The target was glutaredoxin from Rhodospirillales.

Target sequence: MKVEIYTKETCMFCHKAKAWFAEHNIPYEEKDVGTTAAFSAMQERVPGAKTVPQILIDGHVIGGWDNLSAYAEPILKKLRTAYPA

Starting antibody Fv, with VH and VL each numbered sequentially: VH: DVQLQESGPSLVKPSQTLSLTCSVTGDSIKIDYVSWIRKFPGNRLEYMGYVDYDGGSYYNPSLKSRISITRDTSKNQYYLDLNSVTTEDTATYYCANFLLDYWGQGTLVTVSA VL: DIVLTQSPATLSVTPGNSVSLSCRASQSVRLFLHWYQQKSHESPRLLIKYAKKRASGIPSRFSGSGSGTDFTLSINSVETEDFGMYFCQQFSSFPLTFGGGTKLEIK

Backbone model:
């Protein structure tokens, strides 16, 4: 089970998302979109994305920090099948 | 864009299982997560739960012992089963995406003897 | 569960007048509150995201305000097409919850 997060350095919600995964000891791969090419690559994987963060689990889009926050309980339950507390 | 459509019986007897299908069509964003929501006659909305991309299911605790949400990716269909229904389960049932910005048309299910 | 309390339950208005609809949360949802419109025999339509952002295609007469526990949906110069139900919905914690709704009707 692989967690990926598209981020920018100046993004507060990106820091919140990363902190949430770190607090729960969930490993993640951070993908910086500070260049136009990197941002375009994100948009091919997440059609219609205009902002960061964008969070994916096994390549499937969860959404941003708001989506992670809203669904935190079930998402953590899923992640714990691969990453026990 | 993306279209969701609920189908199933409009009348179910008490103690039976209510079974609904959500068919997802469209040529744009793939739907990896489908939620079910219901609206009771008094206009109260209840989020029921969702199924994720690998078939994992996550339910409102109020329904956990009675509800099953499943998927068939080969048919782009998603299923709601609600066991042991009573007249209190009479509602309009909707399927929607994860972000709740795409909703089906809804289907009224009446639970009556 | 986070309880959302909407008031008033029914709001009668003459087209052309402006109205405000209230939604109060039992605990802070910060900005993670959405507003939906639902007309008779239709599915809910997303109006306002994150308390303040109009969804795509929503007329500028709709606006949202508030944060934390106290939220308002405002409709300037109500049009006849605006009559129907309005729901707030919190997107802060699972399970997602909805307010009881406000019915906007012609006076």
């Amino acid at each position: 089970m692989k967690v990926e997060i598209y981020t920018k350095e100046t993004c507060m919600f990106c820091h919140k998302a990363k902190a949430w995964f770190a607090e729960h000891n969930i490993p993640y791969e951070e993908k910086d979109v500070g260049t136009t090419a990197a941002f375009s690559a994100m948009q091919e994987r997440v059609p219609g994305a205009k902002t960061v963060p964008q969070i994916l689990i096994d390549g499937h889009v969860i959404g941003g920090w708001d989506n992670l926050s809203a669904y935190a309980e079930p998402i953590l339950k899923k992640l714990r099948t691969a990453y026990p507390a | 864009d993306v279209q969701l459509q609920e189908s199933g019986p409009s009348l179910v007897k008490p103690s039976q299982t209510l079974s609904l299908t959500c068919s997802v069509t469209g040529d744009s964003i793939k739907i990896d997560y489908v939620s079910w929501i219901r609206k009771f006659p008094g206009n109260r909305l209840e989020y029921m739960g969702y199924v994720d991309y690998d078939g994992g299911s996550y339910y409102n605790p109020s329904l956990k012992s009675r509800i099953s949400i499943t998927r068939d990716t080969s048919k782009n269909q998603y299923y709601l089963d609600l066991n042991s229904v009573t007249t209190e389960d009479t509602a309009t049932y909707y399927c929607a995406n994860f972000l709740l910005d795409y909703w089906g048309q809804g289907t009224l299910v009446t639970v009556s003897a | 569960d986070i309880v959302l309390t909407q008031s008033p339950a029914t709001l009668s208005v003459t087209p052309g007048n402006s109205v405000s609809l209230s939604c109060r949360a039992s605990q802070s949802v910060r900005l993670f509150l959405h507003w939906y419109q639902q007309k008779s025999h239709e599915s809910p339509r997303l109006l306002i995201k994150y308390a303040k952002k109009r969804a795509s295609g929503i007329p500028s007469r709709f606006s949202g305000s508030g944060s934390g526990t106290d939220f308002t949906l405002s409709i300037n110069s109500v049009e006849t097409e605006d009559f129907g139900m309005y729901f707030c919905q919190q997107f802060s914690s699972f399970p997602l919850t909805f307010g009881g709704g406000t019915k906007l009707e012609i006076k």

Nothing here was measured in an experiment; all structures and binding effects are computational predictions.

## Variant 1

We begin with VH F98P, VL R30N and VL F32W, for which the predicted call was reduced binding relative to the starting design.

In CDR-H3, VH F98 had rested against target I62 and Y71. Proline kept the backbone hydrogen bond and packing with Y71 but no longer reached I62. In CDR-L1, VL R30N removed a positive charge near target K16 but gave up a hydrogen bond to S69, while VL W32 lay against target W65 instead of D66.

Elsewhere, VH D32 let go of target H60, and VH Y53 lost its hydrogen bond to target D58. These losses may have outweighed the gains, which included a hydrogen bond from VH S35 to target Y71. The starting design remained the current lead.

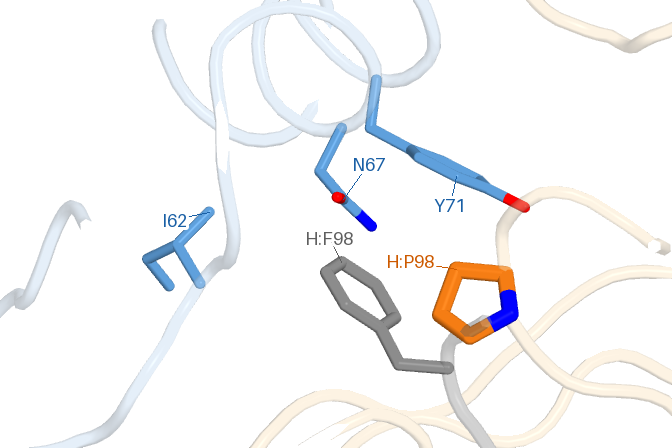
VH F98P beside target I62, N67 and Y71, with the old side chain gray, the new one orange and target residues blue, as in all close-ups. Here and below, any dashes link polar atoms that lie close in one sampled model; the text counts only contacts that most of the models share.

## Variant 2

VH Y53E, VL F91V and VL S92N left the predicted hold on the target much looser than the current lead's.

No reliable pose emerged, so we can only reason from the old contacts. VH Y53, in CDR-H2, had spanned target I57, D58, H60 and K78 and hydrogen-bonded to D58. Glutamate would remove that ring and bring like charges together. VL F91, in CDR-L3, had covered target D66, N67, A70 and Y71, probably too much surface for valine. VL S92 had only grazed the target.

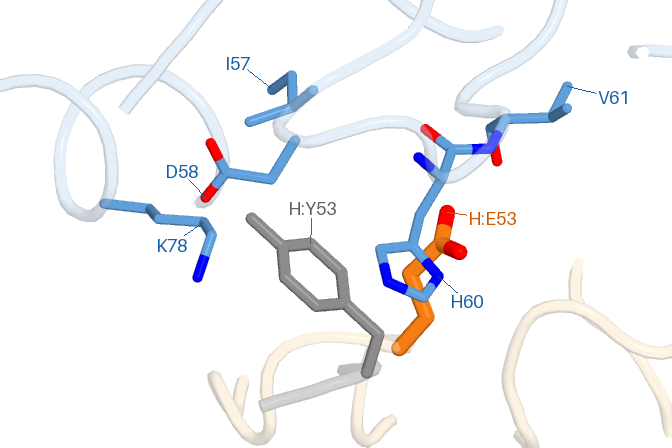
VH Y53E on the current lead's pose, with target I57, D58, H60, V61 and K78.

## Variant 3

Following VH Y33F, Y50R and Y53D, predicted affinity fell sharply against the current lead.

The complex could not be modelled with confidence. VH Y33, in CDR-H1, had leaned on target I62, which phenylalanine could in principle still do. The other mutations were harsher: arginine put a charge where VH Y50 had met target Y71 and P74, and aspartate at VH 53 offered a short acid near target D58.

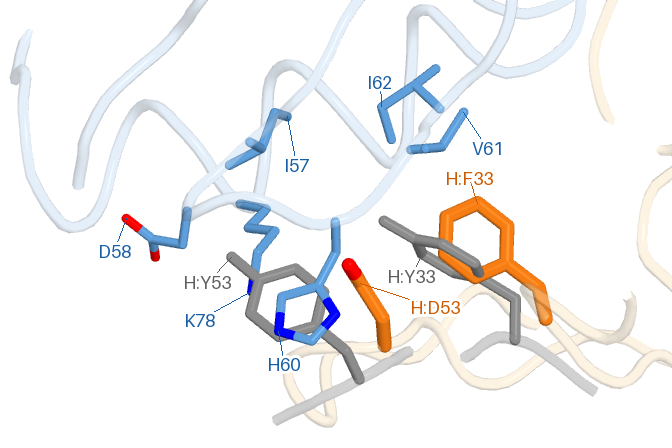
VH Y53D and Y33F on the current lead's pose, with target I57, D58, H60, I62 and K78.

## Variant 4

With VH Y53N, VH F98S and VL F91W, predicted binding was severely impaired relative to the current lead.

Two large rings became small polar groups, presumably leaving target I57, I62 and Y71 less well covered. Tryptophan at VL 91 went the other way and may have crowded target D66, N67, A70 and Y71. Without a dependable pose, these possibilities could not be separated.

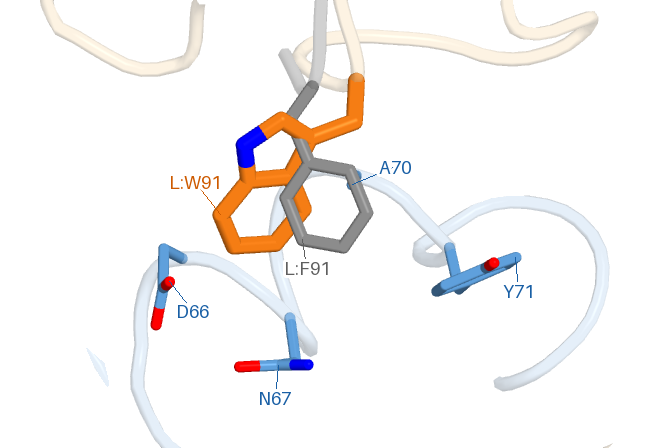
VL F91W on the current lead's pose, with target D66, N67, A70 and Y71.

## Variant 5

The binder bearing VH Y33F, S35G and Y53D was predicted to underperform the current lead by a wide margin.

Here VH Y50 stayed intact, yet there was still no convincing pose. VH S35 had only brushed target Y71, so glycine removed little direct contact, though it could loosen the backbone. Suspicion therefore fell on the pair shared with variant 3, particularly the acid replacing VH Y53.

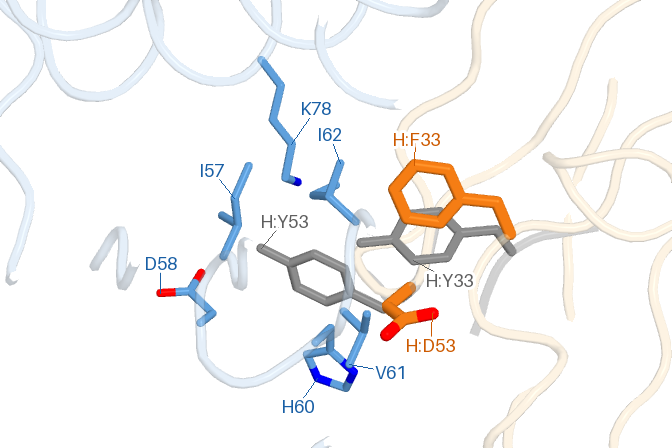
VH Y53D and Y33F over the current lead's pose, near target I57, D58, H60, I62 and K78.

## Variant 6

Versus the current lead, the variant with VH L99A, VL Y50L and VL F94R was predicted to be a far weaker binder.

Its placement was uncertain. VH L99 had touched target N67, and alanine offered less reach. VL Y50, in CDR-L2, had hydrogen-bonded to target D66, which leucine's side chain cannot do. VL F94 had sat against target Y71 and P74, a largely nonpolar patch that would seem a poor home for arginine.

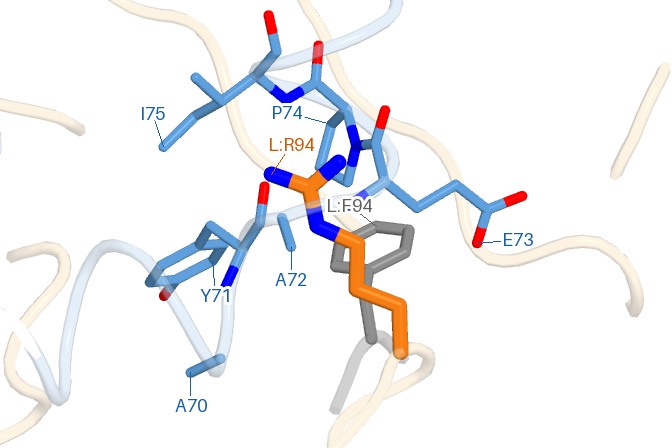
VL F94R on the current lead's pose, with target A70, Y71, E73 and P74.

## Variant 7

Next came VH Y53S, VH Y58S and VL R30Y. The predicted call was greatly reduced binding compared with the current lead.

No pose was trustworthy. The serines stripped two rings from CDR-H2, one from around target I57 and H60, the other from target P74. Serine keeps a hydroxyl but has neither tyrosine's reach nor its flat face. Any benefit from removing the VL R30 charge near target K16 was apparently insufficient.

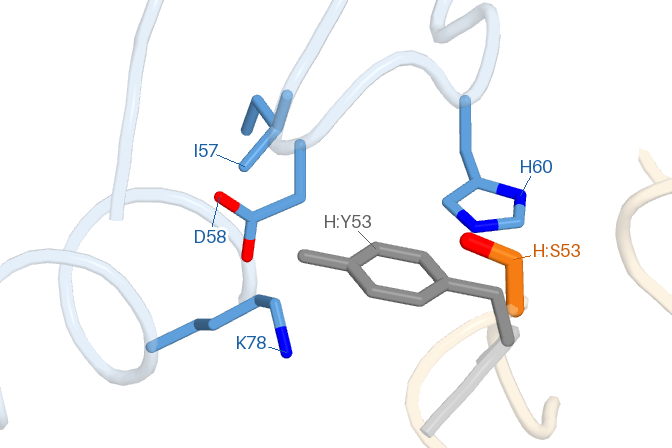
VH Y53S on the current lead's pose, with target I57, D58, H60 and K78.

## Variant 8

VH F98P, VL S92L and VL L96V made the modelled grip much looser than the current lead's.

VH F98 and VL L96 had both pressed on target Y71, so shortening them together may have left that ring poorly enclosed. VL S92L added bulk at the edge of target S69 and A70. Proline at VH 98 had allowed a pose in variant 1, but in this company the binder had no well-defined position.

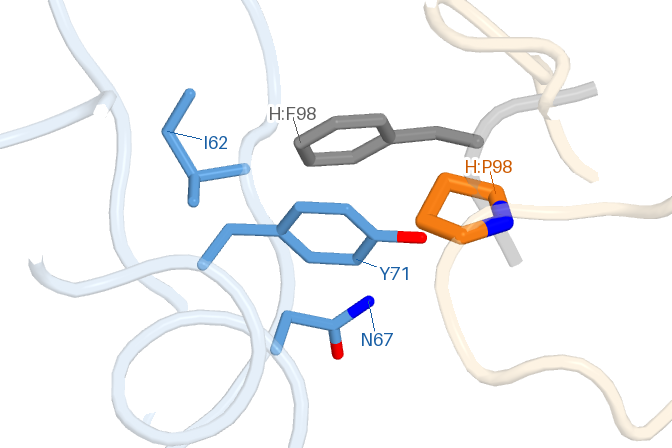
VH F98P with target I62, N67 and Y71.

## Variant 9

Predicted affinity dropped steeply from the current lead's following VH D32R, VH Y58E and VL S93E.

VH D32 had hydrogen-bonded to target H60, and arginine changed both its length and its charge. Glutamate at VH 58 removed a ring from target P74, while VL S93 had scarcely met target A70. The binder could not be placed reliably, so the loss of the first two contacts is only a plausible explanation.

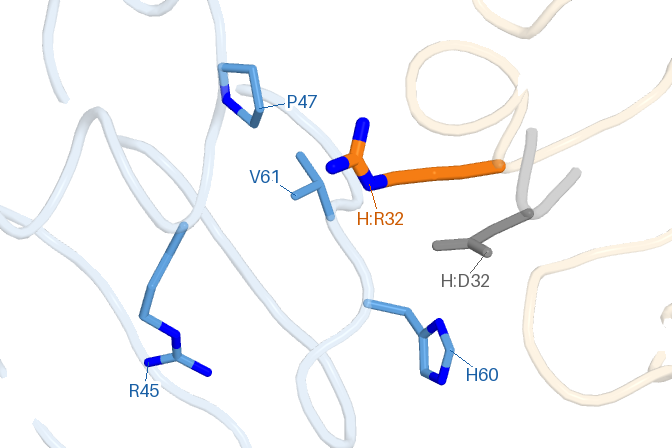
VH D32R on the current lead's pose, with target R45, P47, H60 and V61.

## Variant 10

For VH Y33F, VH D52E and VL Y50I, computed binding was badly impaired next to the current lead.

These look like modest changes, yet no credible pose was found. VH D52 had formed a salt bridge with target K78, and glutamate's extra carbon might have misplaced the charge. VH F33 lacked a hydroxyl beside target I62, and VL I50 had no polar group for target D66. The old contacts did not readily explain so large a drop.

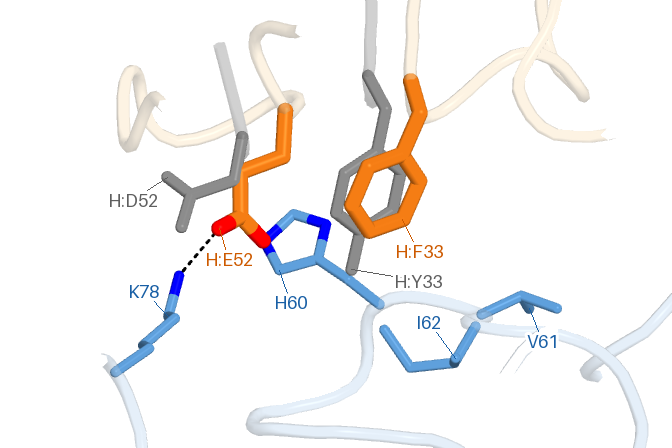
VH Y33F and D52E with target H60, V61, I62 and K78.

## Variant 11

The binder carrying VH D54T, VL S92P and VL F94I fell far short of the current lead in the predictions.

Threonine gave up the salt bridge from VH D54 to target K78, while isoleucine kept VL 94 nonpolar beside target Y71 and P74. Proline at VL 92 may have distorted CDR-L3, whose backbone had hydrogen-bonded to target A70 at VL 94. With the pose unresolved, that remained conjecture.

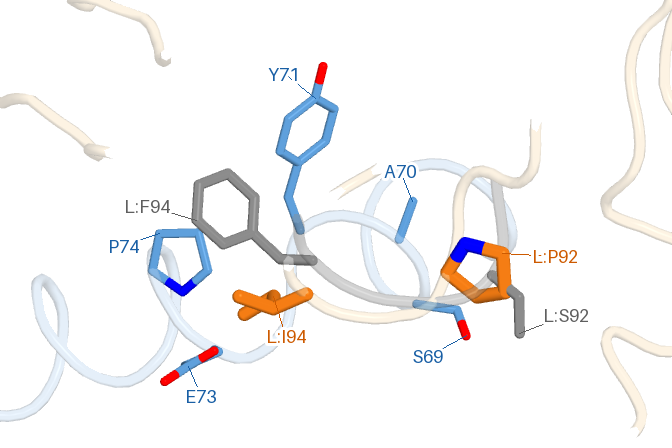
VL F94I and S92P on the current lead's pose, with target S69, A70, Y71, E73 and P74.

## Variant 12

Versus the current lead, VH Y58N, VL F32W and VL S92Y were expected to give a much weaker binder.

Asparagine took away the ring that VH Y58 had laid on target P74. Both VL mutations added bulk, at VL 32 beside target D66 and at VL 92 beside target S69 and A70. Crowding was possible, although no reliable pose was available to confirm it.

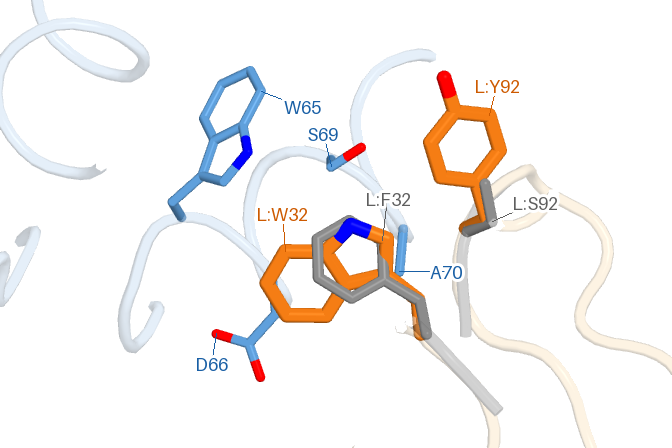
VL F32W and S92Y on the current lead's pose, with target W65, D66, S69 and A70.

## Variant 13

Then came VH F98L, VL F32N and VL F94V. The predicted call was enhanced binding over the current lead.

VH L98 kept both the packing and the backbone hydrogen bond with target Y71, though contact with I62 lapsed. VL V94 still met target Y71 and P74, without the backbone hydrogen bond to A70. VL N32 made no lasting contact where phenylalanine had touched target D66, and VH D52 gained packing against target K78.

Those contacts did not clearly explain the gain, but they suggested that VH 98 and VL 94 could cover target Y71 without aromatic rings. All three mutations were carried forward as the current lead.

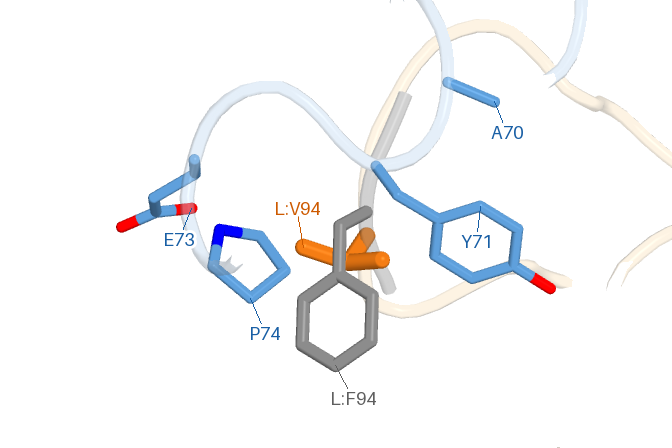
VL F94V with target A70, Y71, E73 and P74.

## Variant 14

VH Y53K, D54R and L98D left the predicted hold far looser than that of the current lead.

VH D54 had been close to target D58, a like charge, while bridging to target K78. Positive residues at VH 53 and 54 might suit D58 but would be expected to repel K78, and lysine also removed the ring. Aspartate at VH 98 put a charge where leucine had covered target Y71. No dependable pose resulted.

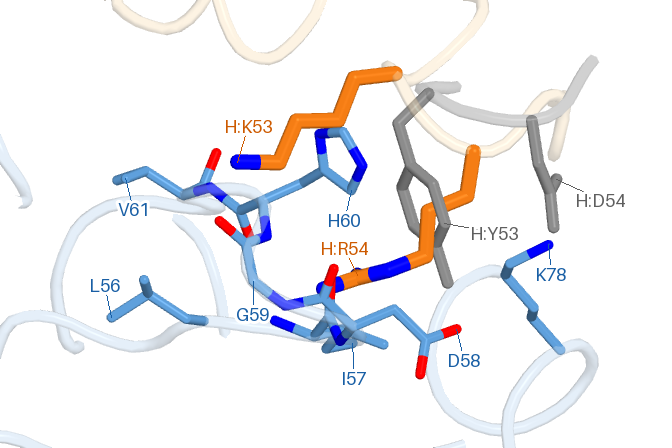
VH Y53K and D54R on the current lead's pose, with target I57, D58, H60 and K78.

## Variant 15

Following VH D54T, VH L99S and VL Y50Q, predicted affinity rose greatly over the current lead.

VH T54 replaced the salt bridge with a hydrogen bond and packing against target K78, and removed the negative charge near target D58. VH S99 hydrogen-bonded to target N67, which leucine had merely touched. VL Q50 only grazed target D66, so the tyrosine's hydrogen bond was dispensable here. VH D52 and Y53 also lost their packing on target K78.

Better matching of polar groups may explain the gain, but no single mutation could take the credit, and VH D54T had also appeared in variant 11. All three were carried forward into the current lead.

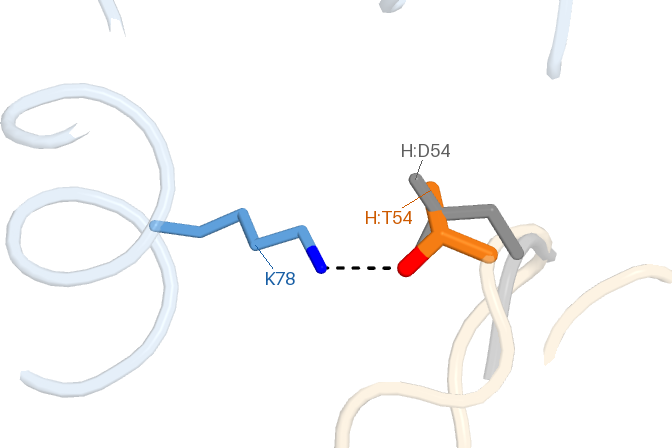
VH D54T with target K78.

## Variant 16

With VH S28M, VH Y50S and VL F91Y, predicted binding was heavily impaired relative to the current lead.

VH S28 had been at the fringe, near target P47. Serine at VH 50 removed a ring from target Y71 and P74, while tyrosine at VL 91 added a hydroxyl where phenylalanine had fitted against target D66, N67, A70 and Y71. Either change could explain why the pose became uncertain.

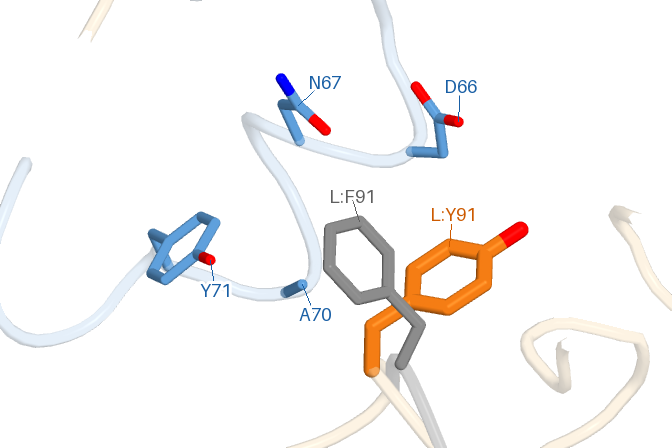
VL F91Y on the current lead's pose, with target D66, N67, A70 and Y71.

## What the target wants

Variant 15 was the best overall, predicted to bind far better than the start. It carried VH D54T, F98L and L99S with VL F32N, Y50Q and F94V. In its confidently modelled complex, VH L98 again reached target I62, and the VL 94 backbone hydrogen bond to target A70 was back.

Final sequence: VH: DVQLQESGPSLVKPSQTLSLTCSVTGDSIKIDYVSWIRKFPGNRLEYMGYVDYTGGSYYNPSLKSRISITRDTSKNQYYLDLNSVTTEDTATYYCANLSLDYWGQGTLVTVSA VL: DIVLTQSPATLSVTPGNSVSLSCRASQSVRLNLHWYQQKSHESPRLLIKQAKKRASGIPSRFSGSGSGTDFTLSINSVETEDFGMYFCQQFSSVPLTFGGGTKLEIK

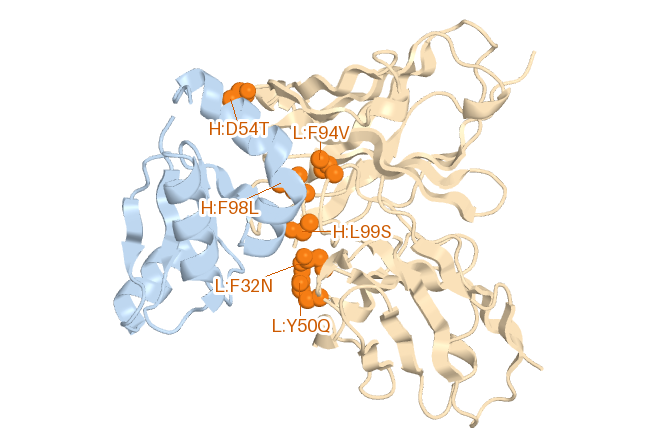
The final complex, with the target pale blue, the binder pale orange and side chains differing from the start as orange spheres.

The predictions favored hydrophobic cover for target Y71 and P74: rings at VH Y50, VH Y58 and VL F91, and aliphatic side chains at VH L98, VL V94 and VL L96. On the target's strands, they favored keeping VH Y53 across I57, D58 and H60, VH D32 on H60 and VH Y33 on I62. Around the edges, the preferred design offered target K78 one acid, VH D52, and a neutral hydroxyl, VH T54, while the small polar VH S99 served target N67.

The predictions argued against replacing VH Y50, Y53 or Y58 with small or charged residues, altering VL F91, enlarging VL S92, or placing charges against target Y71. Because mutations always came in threes, these are patterns across combinations, and no position was tested alone.